Side-chain replacements in a nanobody designed against a Thalassotalea cell division inhibitor

The target is a cell division inhibitor from Thalassotalea, possibly a single domain of it: MNNLTTVSTTAKRPIHWLNVKSIQEVSQASLQYVDICKRHALDKKWVLLVNPEGEAIAALNDLPHLDKSKILKVNTTKTPVSFDNIKSALCKGNCSAVVLCNPCLKQQEIAELQKYARLGKTECVVLTNNKTIH

The starting nanobody, numbered sequentially along its chain, is: QVQLQESGGGLVQAGGSLRLSCVASGRISSENVMVWFRQAPGKERKFVAAIQGGNTMYAESVKGRFTISRDNAKNTVHLQMNSLKPEDTAVYYCHSYSLLGPDDYWGKGTQVTVSS

Predicted starting complex, target first:
């Protein structure tokens, strides 16, 4: 039984707007990217990866059936991505999904992302290497 | 405050080509998405093409005929429009936005008219 109760909706289109996943290896991250892109394959919107690990992105190049043209990457080398910037990315409507790789956010901030993801109809996925998030 | 200015519109016969340019008055981050929209009279503004980095996205109605490109050194984005059809007639707008920031700039548009 999964005790993760971050998203459970009985509304007419129950969608998990916030998905938090624990990943330990590059292959797990690459599989998440593939899964996310397939979920959003019919949307004419970007899939945004924030601070993805280079090895996980390189592994996507070995998948010729995946449409990588809608996958955008942003790496922030000077300052961590702020909660306000993430909220803006979720609310603008330009992305169908925003994937946060090991974000430097407080747990309360992560939990609040569901509201903004729902408002912008933009799936938010948090990939973390913290085992206690399962 | 960045200003966007489109150019290169005009009247062209069906089957012809045009090259639109969009020049920014100030520096735009190379990570911003640059977008072309178009709006026919009495219709909603519609997505045409977008570019960010080496990634491009096109509306289905223009795939294979239009090509978006960007010259960061000249602060310019282009739309090469080939095999033009009367339904491509519209005002074409340039738009720039940041994925993780506040940038949201629009041009004033350039008219493209394709005669049959």
């Amino acid at each position: 039984m999964n005790n993760l109760t971050t998203v459970s909706t009985t509304a007419k289109r129950p969608i998990h707007w916030l998905n938090v996943k624990s990943i330990q290896e590059v292959s797990q991250a690459s599989l998440q990217y593939v899964d996310i892109c397939k979920r959003h394959a019919l949307d004419k919107k970007w899939v945004l990866l924030v601070n993805p690990e280079g090895e996980a992105i390189a592994a996507l190049n070995d998948l010729p059936h995946l449409d990588k043209s809608k996958i955008l990457k942003v790496n922030t080398t000077k300052t961590p991505v702020s909660f306000d910037n993430i909220k803006s990315a979720l609310c603008k409507g330009n992305c169908s999904a925003v994937v946060l790789c090991n974000p430097c956010l407080k747990q309360q901030e992560i939990a609040e992302l569901q509201k903004y993801a729902r408002l912008g109809k933009t799936e938010c996925v948090v990939l973390t290497n913290n085992k206690t998030i399962h | 405050q960045v200003q966007l200015q489109e150019s290169g519109g005009g009247l062209v016969q069906a089957g012809g080509s045009l090259r639109l340019s969009c020049v920014a008055s100030g520096r735009i981050s190379s990570e911003n998405v640059m977008v072309w929209f178009r709006q026919a009279p009495g219709k909603e503004r519609k997505f045409v093409a977008a570019i960010q980095g080496g990634n491009t996205m096109y509306a289905e109605s223009v795939k294979g005929r239009f090509t978006i490109s960007r010259d960061n050194a000249k602060n310019t984005v282009h739309l090469q429009m080939n095999s033009l059809k009367p339904e491509d007639t519209a005002v074409y707008y340039c738009h720039s936005y940041s994925l993780l920031g506040p940038d949201d700039y629009w041009g004033k548009g350039t008219q493209v008219t394709v005669s049959s």

All structures here are computed, and the effects on binding are estimates drawn from them, with no experimental test.

The first variant, L99->Y, changes a CDR3 leucine of the binder that rests against target L48 and L72. Adding L99->Y to the binder should make binding much weaker. The variant has no reliable docked position, so its contacts cannot be read. A rigid phenol ring may be too bulky for the space beside the target's leucines.

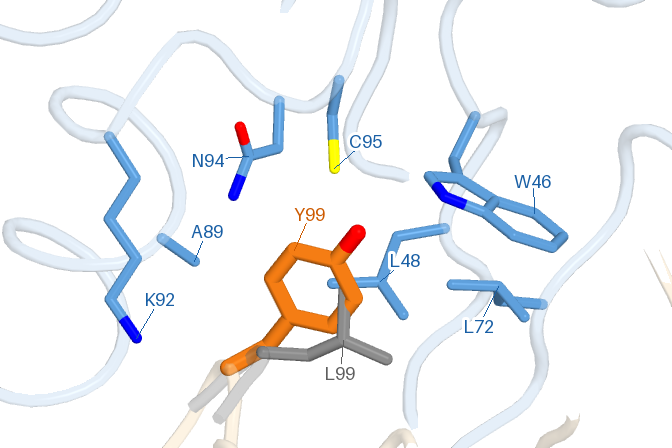
L99->Y near target L48 and L72, with the old side chain in gray, the new one in orange and target residues in blue. Dashes in these pictures mark polar contacts in a single prediction; a bond that most other predictions lack is treated as absent in the text.

In CDR2, M57->L replaces a methionine that lies along target K44, K45, W46 and K70. Predicted affinity for the M57->L variant goes down. The leucine retains only the contact with W46. Being shorter and branched, it probably cannot follow the target's lysines as the flexible methionine does.

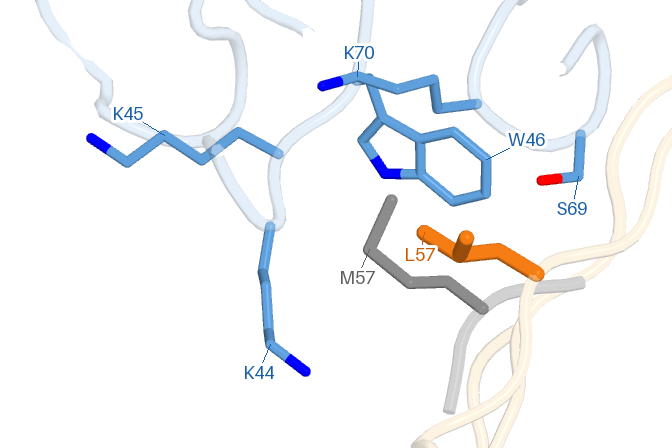
M57->L with target K44, K45, W46 and K70.

L99->F returns to the binder leucine that meets target L48 and L72. The predicted outcome is a large loss of affinity, and no dependable complex emerges. Phenylalanine lacks the hydroxyl of tyrosine yet fares similarly, which suggests that the aromatic ring itself is the obstacle.

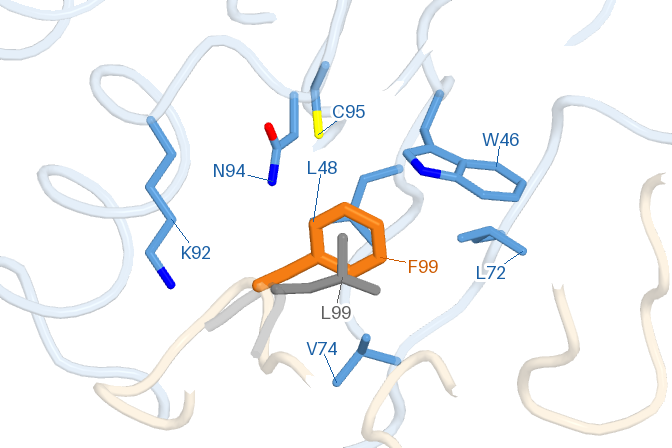
L99->F with target L48, L72 and V74.

N55->M alters a CDR2 asparagine that touches target S69 and L72 and hydrogen-bonds to the backbone of I71. With N55->M, binding to the target drops sharply, per model. The placement of this variant is uncertain. Methionine has no amide to pair with exposed backbone, so the loss of that polar anchor is a plausible cause.

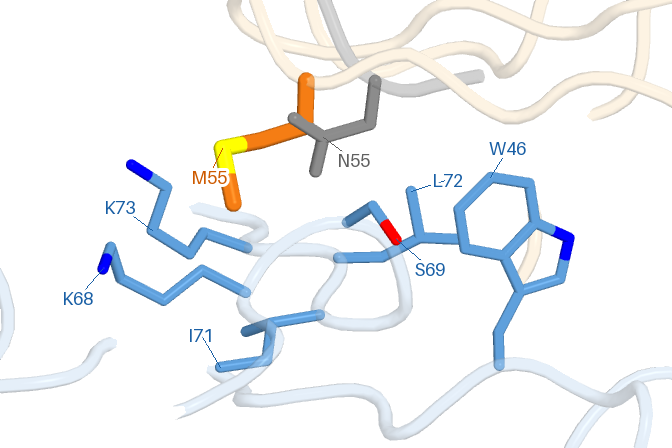
N55->M with target S69, I71 and L72.

L100->Q changes a CDR3 leucine whose side chain sits against target L48, V50 and V74 and whose backbone bonds to N85. The L100->Q variant is expected to lose much of its affinity for the target. It yields no trustworthy binding arrangement. Burying an amide among these aliphatic side chains would probably cost its hydration without supplying a polar partner.

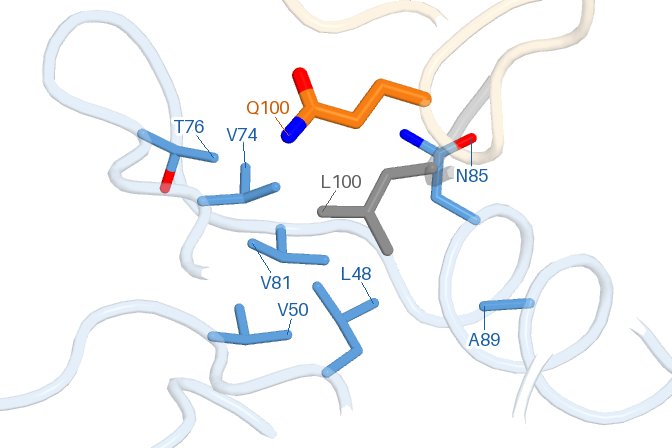
L100->Q, overlaid on the starting design's pose, with target L48, V50, V74 and N85.

Y97->W replaces a CDR3 tyrosine that hydrogen-bonds to target W46 and leans on N94. For the Y97->W variant, the computed strength of binding grows greatly, and it becomes the running best. The tryptophan lies against target W46, L72, N94 and C95, and the binder settles differently. Binder F47 now reaches target W46, and binder M57 reaches S69 and L72 while leaving K44. Binder V33 parts from W46, and binder N55 loses its bond to I71. The broad, mostly nonpolar indole seems to suit this patch better than the phenol and its hydrogen bond.

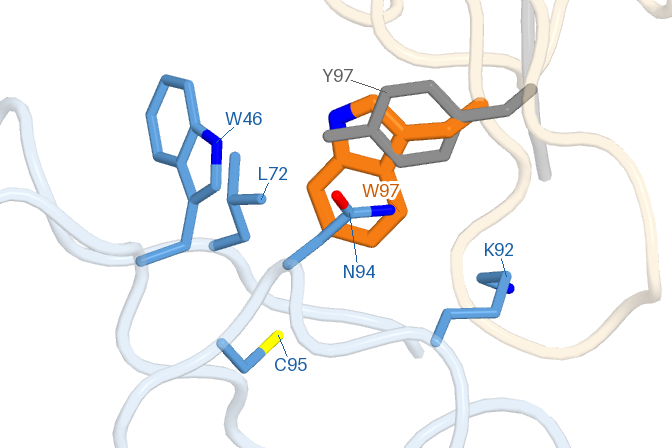
Y97->W with target W46, L72, N94 and C95.

On the W97 background, Q52->Y changes a CDR2 glutamine that only grazes target K73. Adding Q52->Y to the binder should make binding about the same, and the replacement is not kept. The tyrosine brushes target L72, K73 and V74 without settling against them, so its extra surface probably contributes little.

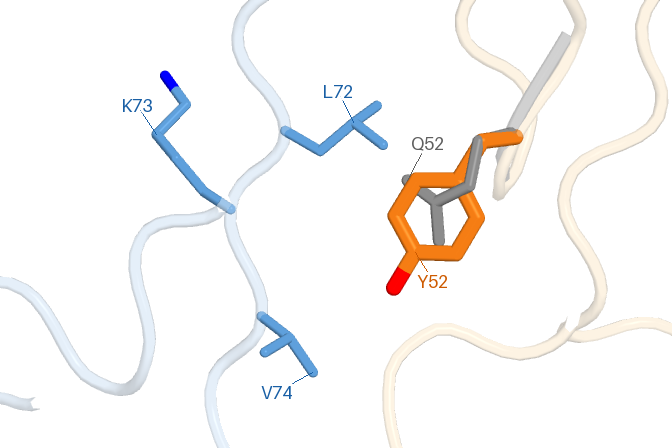
Q52->Y with target L72, K73 and V74.

P102->I replaces a CDR3 proline in marginal contact with target K92. Predicted affinity for the P102->I variant goes down steeply. The isoleucine merely skims target S88 and K92, and these contacts do not account for so large an effect. Proline restricts the backbone and may help hold the loop in its binding shape.

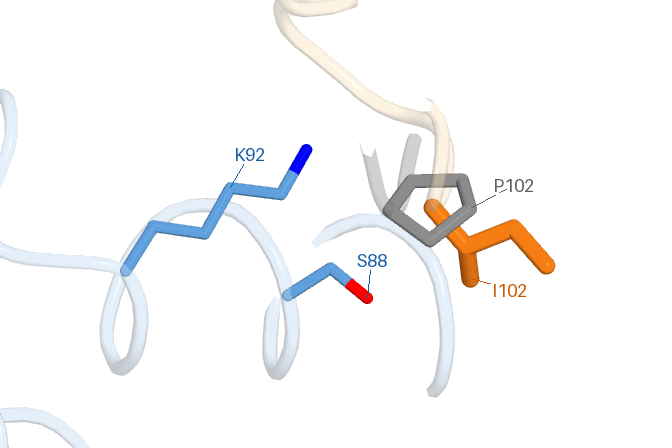
P102->I with target S88 and K92.

D103->G removes the side chain of the next CDR3 residue, which also scarcely reaches target K92. The predicted outcome is a loss of affinity. The glycine forms a backbone hydrogen bond to K92, so the contacts alone do not explain the decline. A looser loop, or the removal of negative charge near the lysine, could outweigh the new bond.

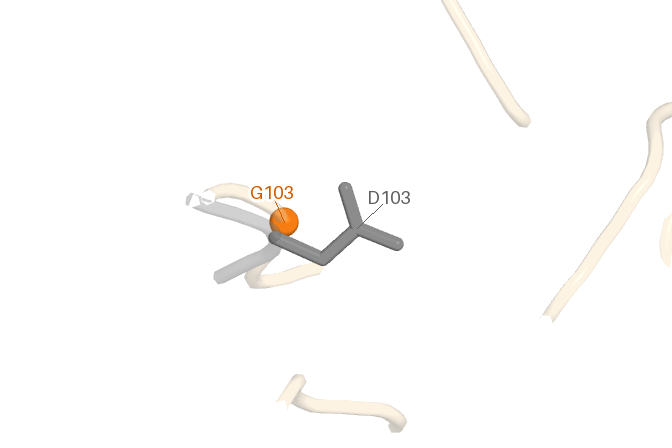
D103->G, with no target residue close enough to be drawn.

W97->L exchanges the binder tryptophan that spans target W46, L72, N94 and C95. With W97->L, binding to the target drops, per model. The leucine keeps W46 and N94 but misses L72 and C95. Elsewhere, binder E31 meets target V74, binder Q52 bonds to the backbone of target K73, and binder D104 forms a salt bridge with target K92. These gains apparently do not make up for the coverage that the indole provides.

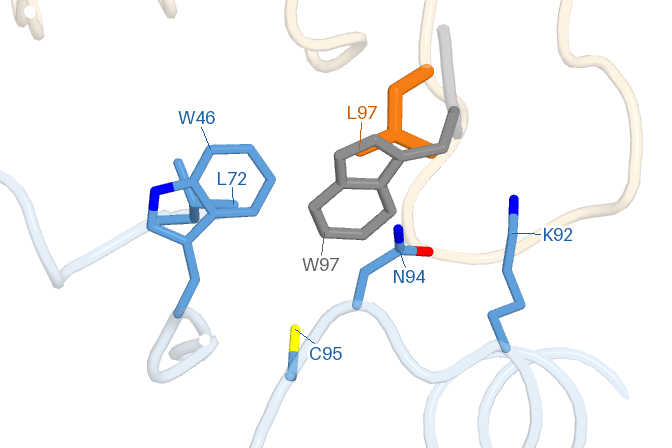
W97->L with target W46, L72, N94 and C95.

D104->G strips the side chain from a CDR3 aspartate that lies against target K92. The D104->G variant is expected to lose a great deal of affinity, and its position on the target is unresolved. As with D103->G, an acid near the lysine gives way to a flexible residue, so either charge or loop shape may be responsible.

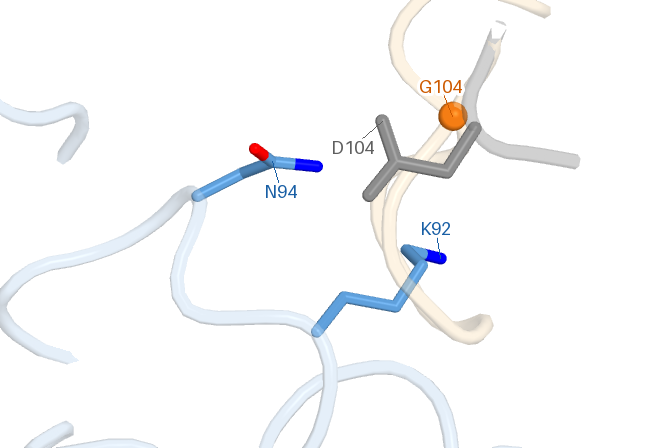
D104->G, overlaid on the running best's pose, with target K92 and N94.

M57->R replaces the CDR2 methionine, which in the running best touches target W46, S69 and L72. For the M57->R variant, the modeled strength of binding grows, and R57 joins W97 in the running best. The arginine keeps S69 and L72, gives up W46 and hydrogen-bonds to the backbone of target I71. Binder Q52 also bonds to the backbone of target K73, and binder W97 gains contact with target K92. Arginine probably helps by combining a long, flexible stem with a tip that can reach backbone carbonyls.

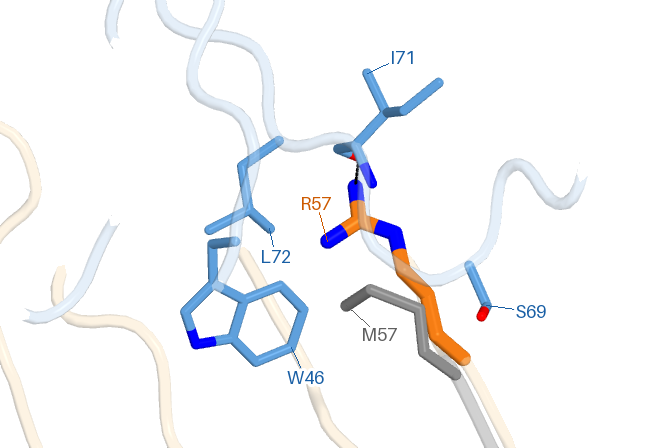
M57->R with target W46, S69, I71 and L72.

L99->P changes the CDR3 leucine, now resting on target L48 and V74. Adding L99->P to the binder should make binding tighter, and it is carried forward with W97 and R57. The proline touches the same target residues, but the binder shifts. Binder E31 meets target V74 and bonds to the backbone of N75, while binder V33 takes over from V35 and F47 against target W46. Binder R57 releases target I71. A compact ring may fit where aromatic ones do not, while also stiffening the loop.

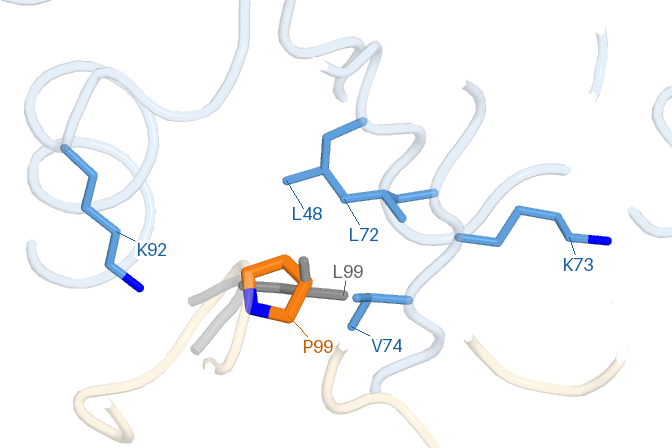
L99->P with target L48, L72 and V74.

R57->I replaces the binder arginine, which now hydrogen-bonds to the backbone of target K44 and lies along W46, S69 and K70. Predicted affinity for the R57->I variant goes down. The isoleucine reaches only W46 and S69. The binder moves, gaining some contacts, including F47 with target W46, but E31 and V33 lose their hold on the target. As with leucine here, a short branched side chain seems to lack the necessary reach.

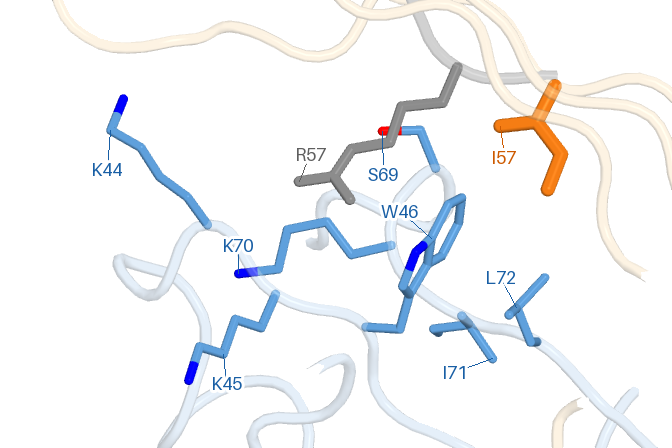
R57->I with target K44, W46, S69 and K70.

R57->Q puts a neutral amide in place of the same arginine, with its bond to target K44 and its contacts with W46, S69 and K70. The predicted outcome is a loss of affinity. The glutamine touches target S69 and bonds to the backbone of K68, S69 and I71, but the binder shifts and its E31 and V33 again disengage. Hydrogen bonding from this position is apparently not sufficient, and the arrangement that arginine supports may matter more.

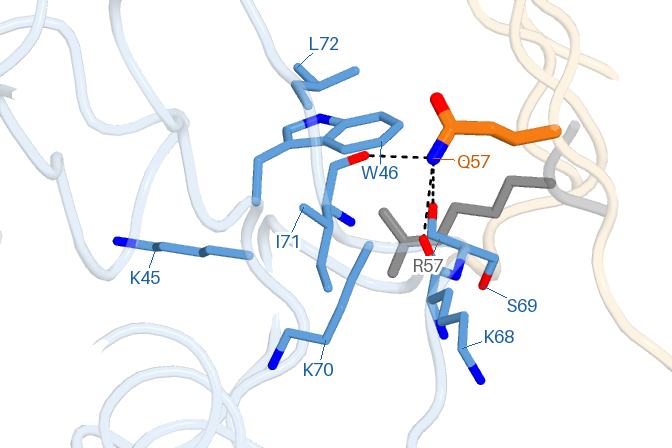
R57->Q with target K68, S69 and I71.

L100->F enlarges the CDR3 leucine that sits among target L48, V50, V74 and V81, with its backbone bonded to N85. With L100->F, binding to the target drops, per model. The ring touches target V50, V74, V81, N85 and A89 but leaves L48, and the backbone bond moves to S88. As the binder shifts, its E44 forms a salt bridge with target K44, while its E31 loses target V74 and N75 and its Q52 loses L72. The site appears to favor leucine's shape as well as its hydrophobicity.

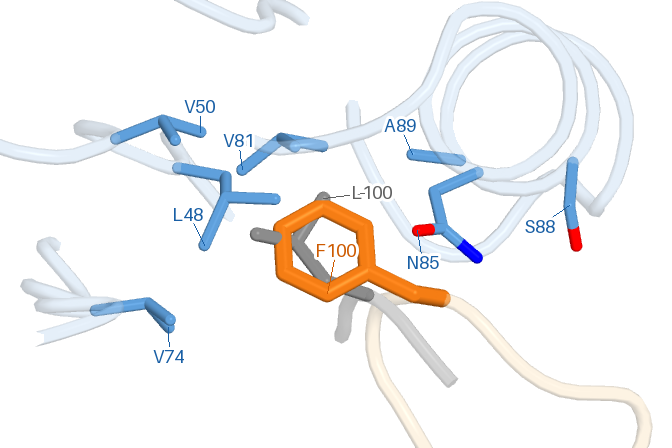
L100->F with target L48, V50, V74, V81 and A89.

R57->Y places an aromatic ring where the binder arginine runs past target W46, S69 and K70 to the backbone of K44. The R57->Y variant is expected to lose affinity for the target. The tyrosine lies on target W46, S69 and L72 and bonds to the backbone of I71. Binder F47, W97 and G101 gain contacts, but E31 and V33 lose theirs once more. A rigid ring seems unable to reproduce arginine's path along this surface.

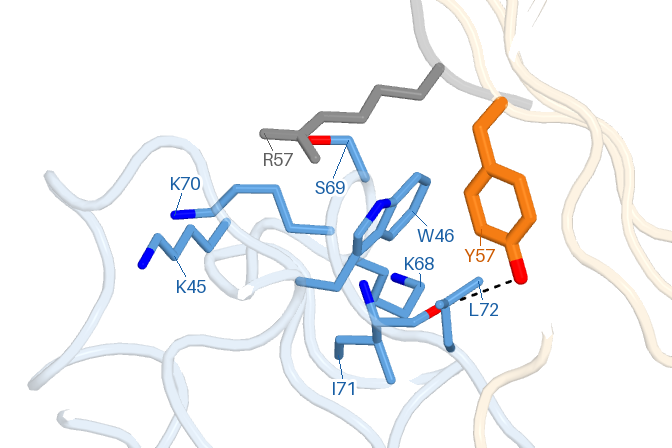
R57->Y with target W46, S69, I71 and L72.

S98->E changes a CDR3 serine whose backbone hydrogen-bonds to target K92. For the S98->E variant, the predicted strength of binding shrinks markedly. The backbone bond survives, but no salt bridge with K92 appears. Binder E31 and N55 lose their bonds to the backbone of target N75 and K68, respectively, and binder L100 loses target L48. The larger, charged side chain may disturb the seating of the loop.

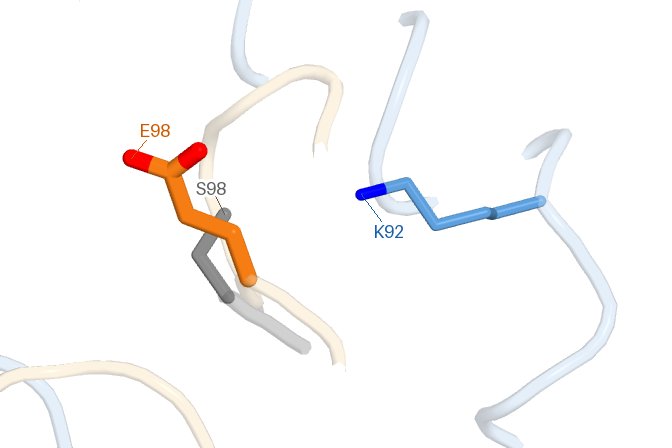
S98->E with target K92.

The best design overall carries M57->R + Y97->W + L99->P. It has a confidently modeled interface and is predicted to bind far better than the starting nanobody. Its sequence is: QVQLQESGGGLVQAGGSLRLSCVASGRISSENVMVWFRQAPGKERKFVAAIQGGNTRYAESVKGRFTISRDNAKNTVHLQMNSLKPEDTAVYYCHSWSPLGPDDYWGKGTQVTVSS

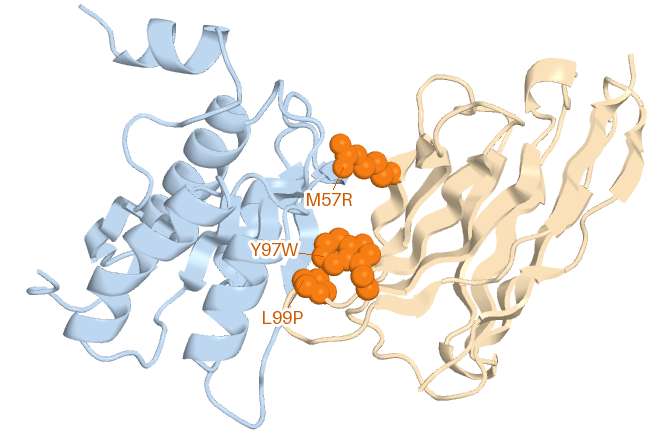
The final complex, with the target in pale blue, the binder in pale orange and the side chains that differ from the start as orange spheres.

For this target, the predictions favor a CDR3 that covers the nonpolar strand surface with closely matched shapes. Binder position 97 does best with tryptophan, against target W46, L72 and N94. Position 99 prefers a compact proline beside target L48 and V74, and position 100 prefers leucine among target L48, V50, V74 and V81. The backbone of binder S98 and G101 bonds to target K92. A small residue at binder position 98 is favored, as are the original P102, D103 and D104, even though P102 and D103 make little direct contact.

Around this core, the predictions favor polar side chains that engage the target's backbone: binder N55 at target K68, S69 and I71, the long R57 at target K44, and E31 at target N75. Binder position 52 accepts glutamine or tyrosine on the one background compared. The replacements to avoid are aromatic rings at 99, glutamine or phenylalanine at 100, methionine at 55, glutamate at 98, isoleucine at 102, glycine at 103 or 104, and shorter or rigid substitutes at 57. New contacts at a replaced residue often come with losses elsewhere, so the predictions favor replacements that suit the seating of the whole binder.